# Fitting a helical minibinder to a clostridial AIG2-like protein

A phenylalanine on a target loop was the landmark of this site, with leucine, isoleucine and histidine side chains nearby and charged residues on either side. The target was a gamma-glutamylcyclotransferase AIG2-like domain-containing protein from Clostridia, and the binder was a 78-residue helical minibinder.

Target sequence: MKKLFVYGTLMRGFENYNKYLKDKVKEIKKGYTYGNLYHLIRESCPALIEGKEKIWGEIITFYDDGNVLSSIDELELYFGDKHEIMYLREKREVFYENGEKEYIDVYVYKKDIKREPHIYIETGDWRTFLLKR

Starting binder: NEEAQKEFYKDLAGYVRGARYVKRKRRDSDDKDDKKMYKKKLKVIVRFMKDLIKDYEDAITKKDKKRAERIIEDLKKN

Backbone model:
């Protein structure tokens, strides 16, 4: 049993959820972490960096047959701490809607955001950002 | 300057390691969908390397630029 906080293309209703998670999910709860959120224009996906804003997403608990998390790591170009390409997976303080907290794996953006065409997501909510476009 | 050149090579080395890993995974995979995904990820890393060269163009030598471009071409080979 494994757990991720997701805030982009792995959320329910998106293509990567359907490909990697849909048939493996035990539970999905709404939650948030603290950071700053950007939309990466060329990659069409969000980037989470250090910051103090609420960043909304989903806490997904799923059954991993040994291949699910490793496949998502490859999707995110995370190959361990020695290969800093795009995202790093690390434990972050994540909050449930009721305010309870848990340390949960999150993909965080490693590249300098100023070097990528991007849009700042003031609401911290990538789903609603995409609906308003 | 010397500090910008160090930063360039640090970032370039990271991209090269990632590209070689993805290339090996693509070569060794038996699944067509996985091969397609690894090919897409290699293209993303190659684009990052090209952007890196452009961003550091004024801080690196012409020899540095040509070396990095040759590395990119070698990575694009099957």
């Amino acid at each position: 049993m494994k757990k991720l906080f997701v805030y982009g293309t792995l959320m329910r209703g998106f293509e990567n959820y359907n490909k990697y998670l849909k048939d493996k999910v035990k539970e999905i709860k709404k939650g948030y972490t603290y950071g700053n959120l950007y939309h990466l224009i060329r990659e069409s996906c969000p980037a989470l960096i250090e910051g103090k804003e609420k960043i909304w997403g989903e806490i997904i608990t799923f059954y991993d047959d040994g291949n699910v998390l490793s496949s998502i790591d490859e999707l995110e170009l995370y190959f361990g701490d020695k290969h800093e390409i795009m995202y790093l997976r690390e434990k972050r303080e994540v909050f449930y809607e009721n305010g309870e907290k848990e340390y949960i794996d999150v993909y965080v953006y490693k590249k300098d955001i100023k070097r990528e065409p991007h849009i700042y997501i003031e609401t911290g909510d990538w789903r609603t950002f995409l609906l308003k476009r | 300057n010397e500090e910008a050149q160090k930063e360039f090579y640090k970032d370039l080395a990271g991209y090269v390691r990632g590209a070689r890993y993805v290339k090996r995974k693509r070569r060794d995979s038996d699944d067509k969908d996985d091969k397609k995904m690894y090919k897409k990820k290699l293209k993303v890393i190659v684009r990052f390397m090209k952007d890196l060269i452009k961003d550091y163009e004024d801080a690196i030598t012409k020899k540095d630029k040509k070396r990095a471009e040759r590395i990119i071409e070698d990575l694009k080979k099957n």

All structures and binding effects here were predicted by computation, and none was measured in an experiment. Each mutant was made from the template, meaning the best design up to that point.

## 1. Glutamate in place of Asp51

Binder Asp51, on helix 2, formed a salt bridge with target Arg42 and sat near the like-charged target Glu116. With glutamate there, predicted binding held steady, and the template stayed. The longer acid kept both relationships, which suggested some tolerance for side-chain length.

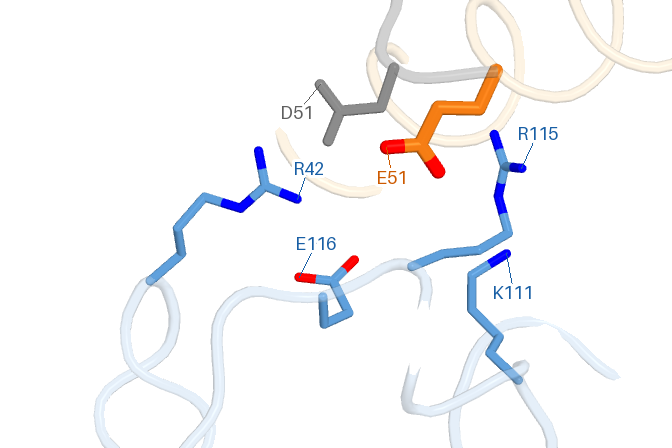
Glutamate (orange) in place of Asp51 (gray), with target Arg42, Lys111, Arg115 and Glu116 in blue. Throughout, dashed lines are the polar contacts of just the one model drawn; the text follows the consensus of the predictions, so the two can differ.

## 2. Tryptophan in place of Gly18, glutamine in place of Phe48

Binder Gly18, on helix 1, grazed target Ile85, while Phe48, on helix 2, rested against target Ile85, Met86 and Lys111. For this mutant, modelled binding persisted about unchanged, and neither edit was kept. The binder adopted a different pose, where Trp18 brushed target Arg42 and Gln48 had no lasting partner. The tie therefore said little about whether the original pose needed Phe48.

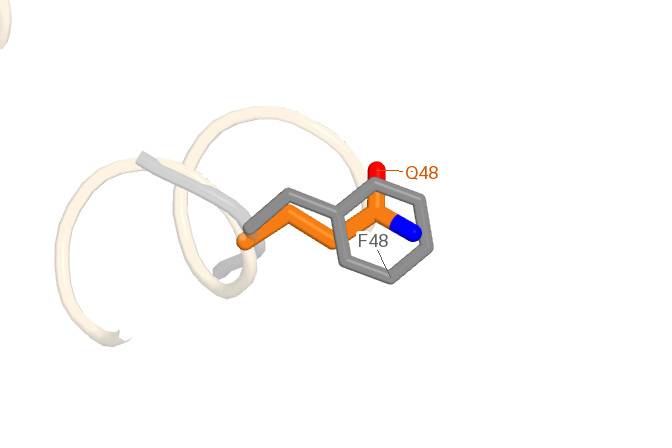
Glutamine in place of Phe48, with the old binder laid onto the new pose.

## 3. Tryptophan in place of Lys41, serine in place of Tyr56

On binder helix 2, Lys41 lay across target Leu75 and Leu77 and hydrogen-bonded to the Leu75 backbone. Binder Tyr56 leaned on target Arg115 and hydrogen-bonded to it. The mutant was predicted to engage the target far less strongly than the template did. No reliable pose emerged. Losing both sets of contacts was a plausible cause, but the edits could not be separated.

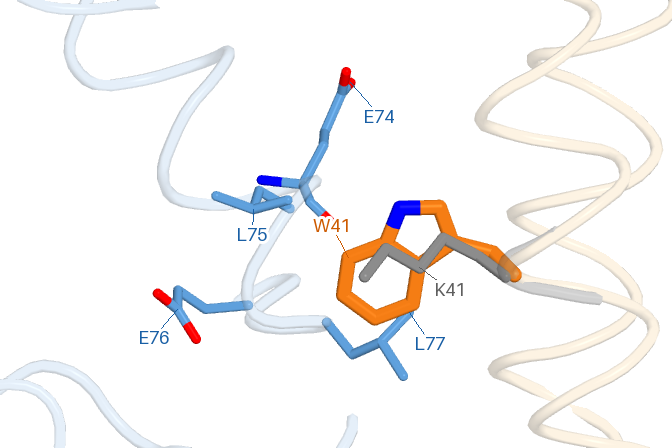
Tryptophan in place of Lys41, laid onto the earlier pose beside target Glu74, Leu75, Glu76 and Leu77.

## 4. Glutamine in place of Tyr15, arginine in place of Tyr38

Binder Tyr15, on helix 1, covered target Ile85 and hydrogen-bonded to target Lys111. Binder Tyr38, on helix 2, touched and hydrogen-bonded to target Glu74. The binder with both edits was expected to bind far less avidly than the template. It could not be placed with confidence. Glutamine may have been a poor substitute for a ring over isoleucine, though this mutant alone could not show that.

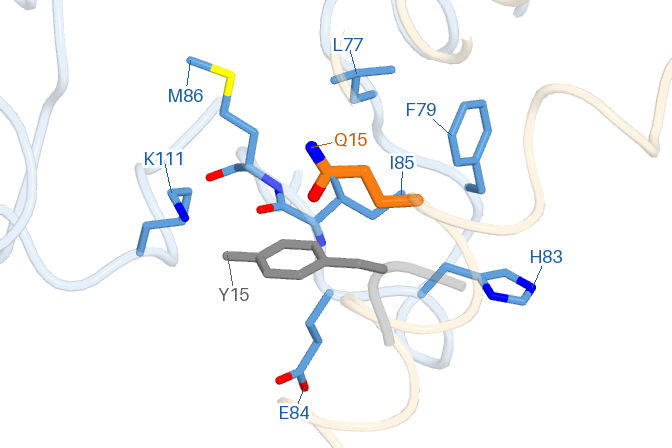
Glutamine in place of Tyr15, laid onto the earlier pose near target residues including Ile85 and Lys111.

## 5. Histidine in place of Gly14, aspartate in place of Lys62

Binder Gly14, on helix 1, scarcely reached target Ile85, and Lys62, on helix 3, had no steady contact. With these edits, predicted binding improved, and the mutant became the template. His14 settled against target His83 and Ile85 and hydrogen-bonded to the backbone of target Glu84, although binder Ile45 lost touch with Ile85. The added grip on this loop was the likelier cause, but neither edit was tested alone.

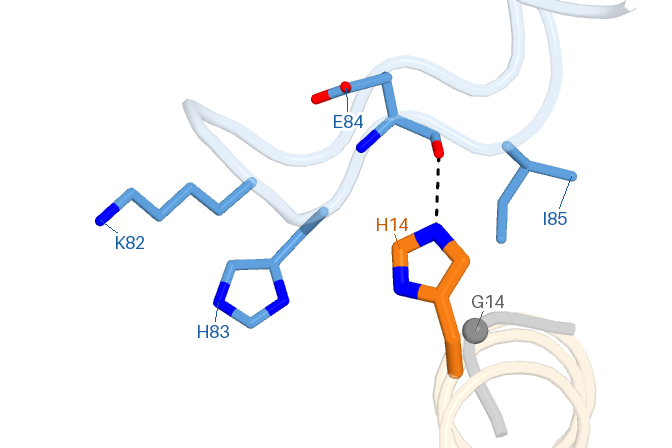
Histidine in place of Gly14, with target Lys82, His83, Glu84 and Ile85.

## 6. Phenylalanine in place of Tyr21, alanine in place of Tyr38

Both binder tyrosines touched and hydrogen-bonded to target Glu74, and Tyr21, on helix 1, also met target Phe79. For this mutant, computed binding deteriorated. Phe21 kept the ring contacts but had no hydroxyl to offer, and Ala38 made no steady contact. Taking two hydrogen-bond donors from one carboxylate probably accounted for the decline.

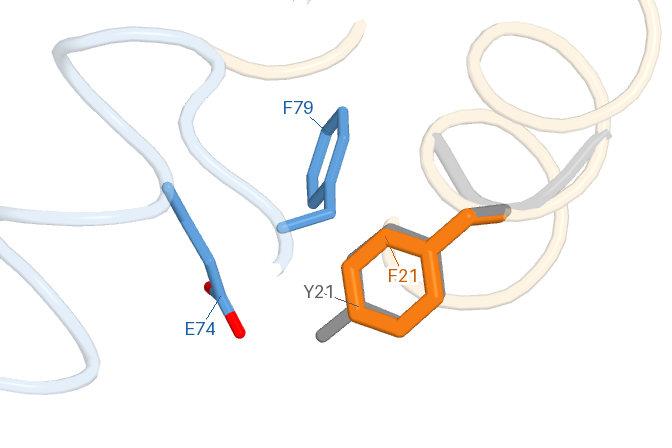
Phenylalanine in place of Tyr21, with target Glu74 and Phe79.

## 7. Tryptophan in place of Tyr15, leucine in place of Asp51

Binder Tyr15 contacted target Ile85 and Lys111, and binder Asp51 paired with target Arg42. In the prediction, this mutant engaged the target far less strongly than the template did. Its position on the target was uncertain. Tryptophan lacked the tyrosine hydroxyl and leucine lacked the charge, so either edit could have been responsible.

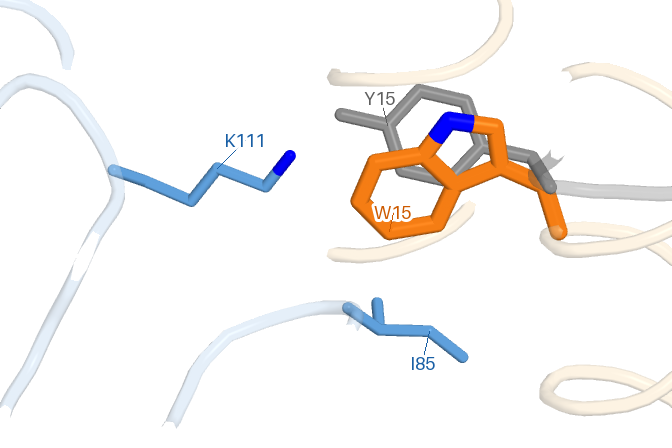
Tryptophan in place of Tyr15, with target Ile85 and Lys111.

## 8. Arginine in place of Tyr38

Binder Tyr38 offered its ring and hydroxyl to target Glu74. The binder with arginine there was expected to bind about as avidly as the template, which was retained. Arg38 formed a salt bridge with Glu74, while binder Tyr21 lost its hydrogen bond and binder Lys25 its salt bridge to that residue, apparently an even trade. This pointed to Gln15 as the main liability in mutant 4, although the templates differed.

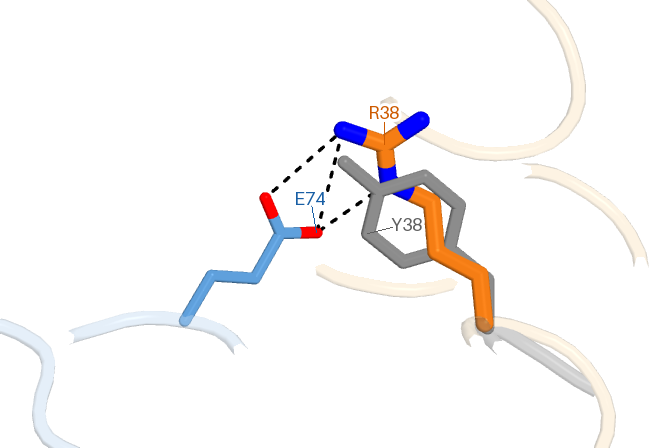
Arginine in place of Tyr38, with target Glu74.

## 9. Leucine in place of Arg17, valine in place of Ile45

Binder Arg17, on helix 1, lay against target His83, and Ile45, on helix 2, against target Leu77. With both edits, modelled binding held steady, and neither was carried forward. Val45 still reached Leu77, while Leu17 had no lasting contact. The arginine's contact had probably contributed little.

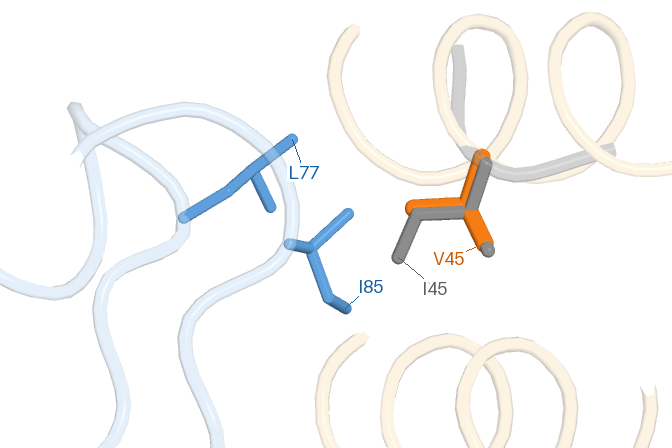
Valine in place of Ile45, with target Leu77 and Ile85.

## 10. Isoleucine in place of Gly18

Binder Gly18 only skimmed target Phe79 and Ile85. For the isoleucine mutant, predicted binding deteriorated. Ile18 pressed against both, but binder His14 moved its hydrogen bonding from target Glu84 to His83, and binder Lys25 and Asp51 lost their salt bridges. In this pose, the branched side chain seemed to gain local contact by disturbing the wider fit. The tryptophan tolerated here earlier had come with a second edit and another pose.

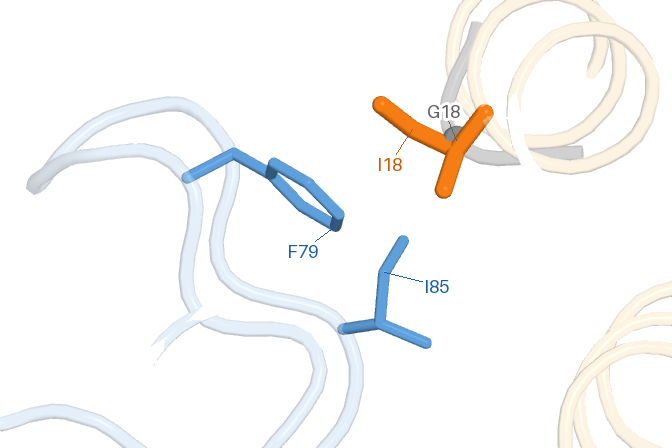
Isoleucine in place of Gly18, with target Phe79 and Ile85.

## 11. Glutamate in place of Asp33, isoleucine in place of Phe48

On binder helix 2, Asp33 made glancing contact with target Lys19, and Phe48 spanned target Ile85, Met86 and Lys111. The mutant was computed to engage the target far less strongly than the template did. No convincing arrangement was found. Isoleucine probably could not cover the surface that the ring had, although a contribution from Glu33 was not excluded.

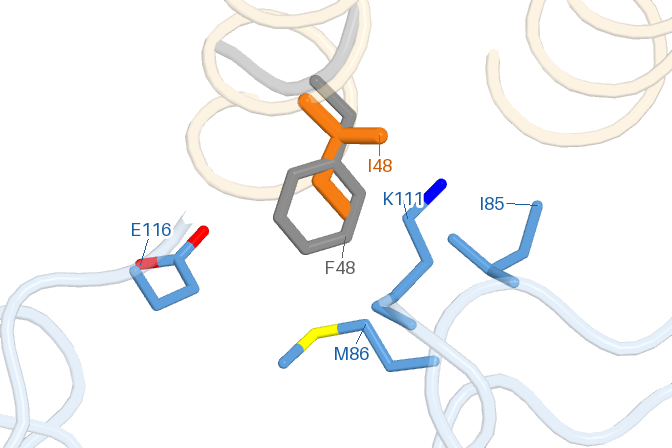
Isoleucine in place of Phe48, with target Ile85, Met86, Lys111 and Glu116.

## 12. Asparagine in place of Asp51

Binder Asp51 held its salt bridge to target Arg42, close to target Glu116. The binder with asparagine was expected to bind far less avidly than the template. Asn51 touched and hydrogen-bonded to target Arg115 instead, and binder Ile45 regained target Ile85, but the salt bridge was gone. Since glutamate had been tolerated and a similarly sized neutral amide was not, negative charge appeared to be what mattered. That also fitted the leucine in mutant 7.

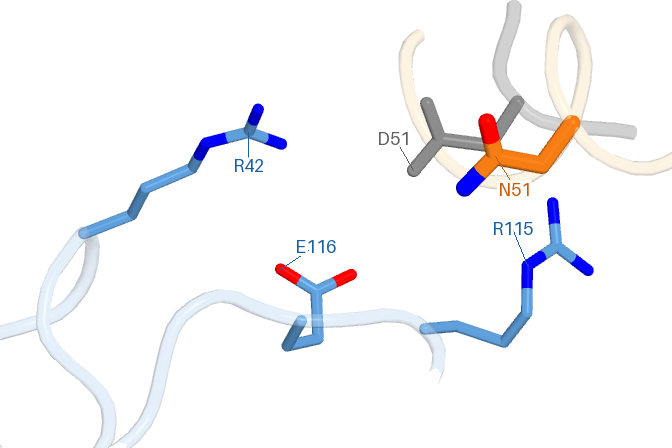
Asparagine in place of Asp51, with target Arg42, Arg115 and Glu116.

## 13. Leucine in place of Val22

Binder Val22, on helix 1, only just reached target Leu77 and Phe79. With leucine, predicted binding improved, and this became the template. Leu22 made full contact with Phe79, and binder Ile45 again met target Ile85. The extra reach probably closed a hydrophobic gap beside the ring.

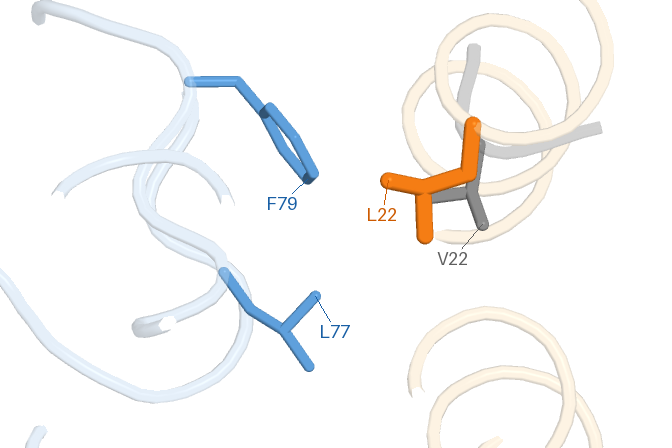
Leucine in place of Val22, with target Leu77 and Phe79.

## 14. Tyrosine in place of Arg17

In this template, binder Arg17 merely brushed target His83. For the tyrosine mutant, modelled binding improved, and the edit joined the template. Tyr17 lay against both target Phe79 and His83, and binder His14 gained a hydrogen bond to the backbone of target Lys82. A broad aromatic face likely suited these two rings better than arginine or the leucine tried earlier.

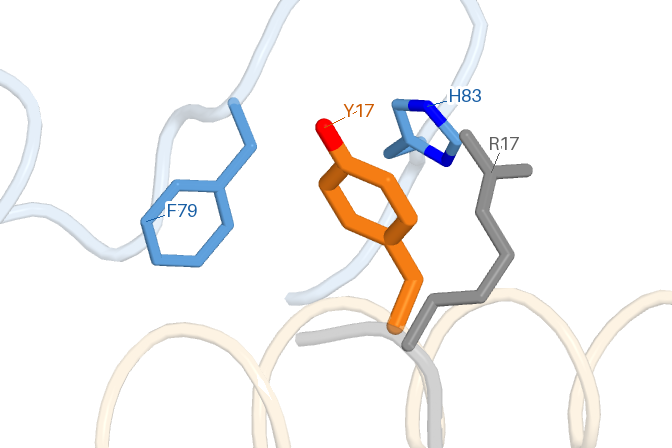
Tyrosine in place of Arg17, with target Phe79 and His83.

## 15. Arginine in place of Tyr17, leucine in place of Lys25

On binder helix 1, Tyr17 bridged target Phe79 and His83, and Lys25 formed a salt bridge with target Glu74. The mutant was predicted to engage the target far less strongly than the template did. Arg17 hardly met His83, and Leu25 touched Glu74 without balancing its charge. Binder His14 lost its bond to target Lys82, and binder Tyr21 lost its hold on Glu74. Undoing the previous gain probably explained part of the drop, and the weakened network around Glu74 may have added to it.

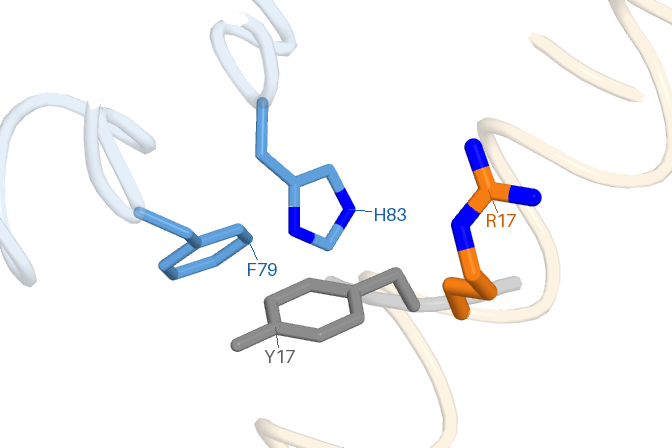
Arginine in place of Tyr17, with target Phe79 and His83.

## 16. Methionine in place of Lys41

Binder Lys41 ran along target Leu75 and Leu77 and donated a hydrogen bond to the Leu75 backbone. The binder with methionine was expected to bind far less avidly than the template. It had no dependable pose. Methionine offered a similar flexible chain without the charged amine, so that tip was probably essential, consistent with mutant 3.

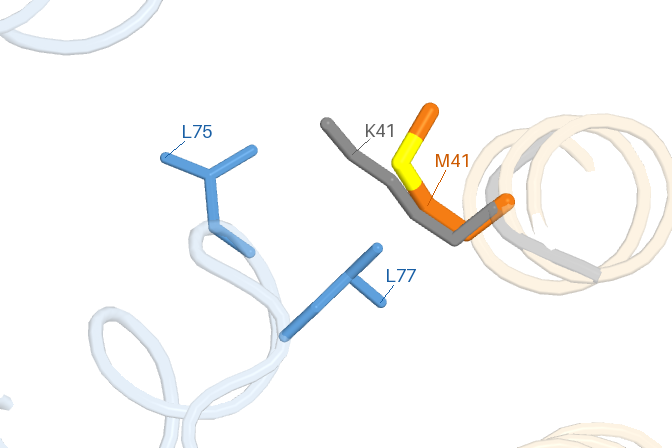
Methionine in place of Lys41, laid onto the earlier pose beside target Leu75 and Leu77.

## The resulting design and the target's preferences

Mutant 14 was the best design overall, with predicted binding far better than that of the starting binder. It carried His14, Tyr17, Leu22 and Asp62.

Final binder: NEEAQKEFYKDLAHYVYGARYLKRKRRDSDDKDDKKMYKKKLKVIVRFMKDLIKDYEDAITDKDKKRAERIIEDLKKN

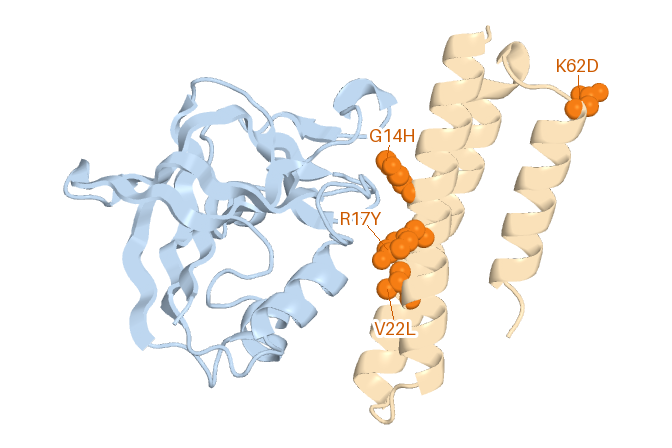
The final complex, with the target in pale blue, the binder in pale orange and the changed side chains as orange spheres.

On binder helix 1, the predictions favored side chains that reached the target loop from Phe79 to Ile85: leucine at 22, tyrosine at 17 and probably histidine at 14, along with the original Tyr15. On helix 2, they favored lysine at 41 for the target Leu75 backbone, an acid at 51 for target Arg42 and, in this pose, probably an aromatic ring at 48. Target Glu74 appeared best served by hydrogen-bond donors or positive charges at binder positions 21, 25 and 38.

The predictions argued against neutralizing binder position 41 or 51, stripping polar partners from target Glu74, and crowding binder position 18 with isoleucine. Added bulk was favored where it reached target Phe79 and left the existing polar contacts intact.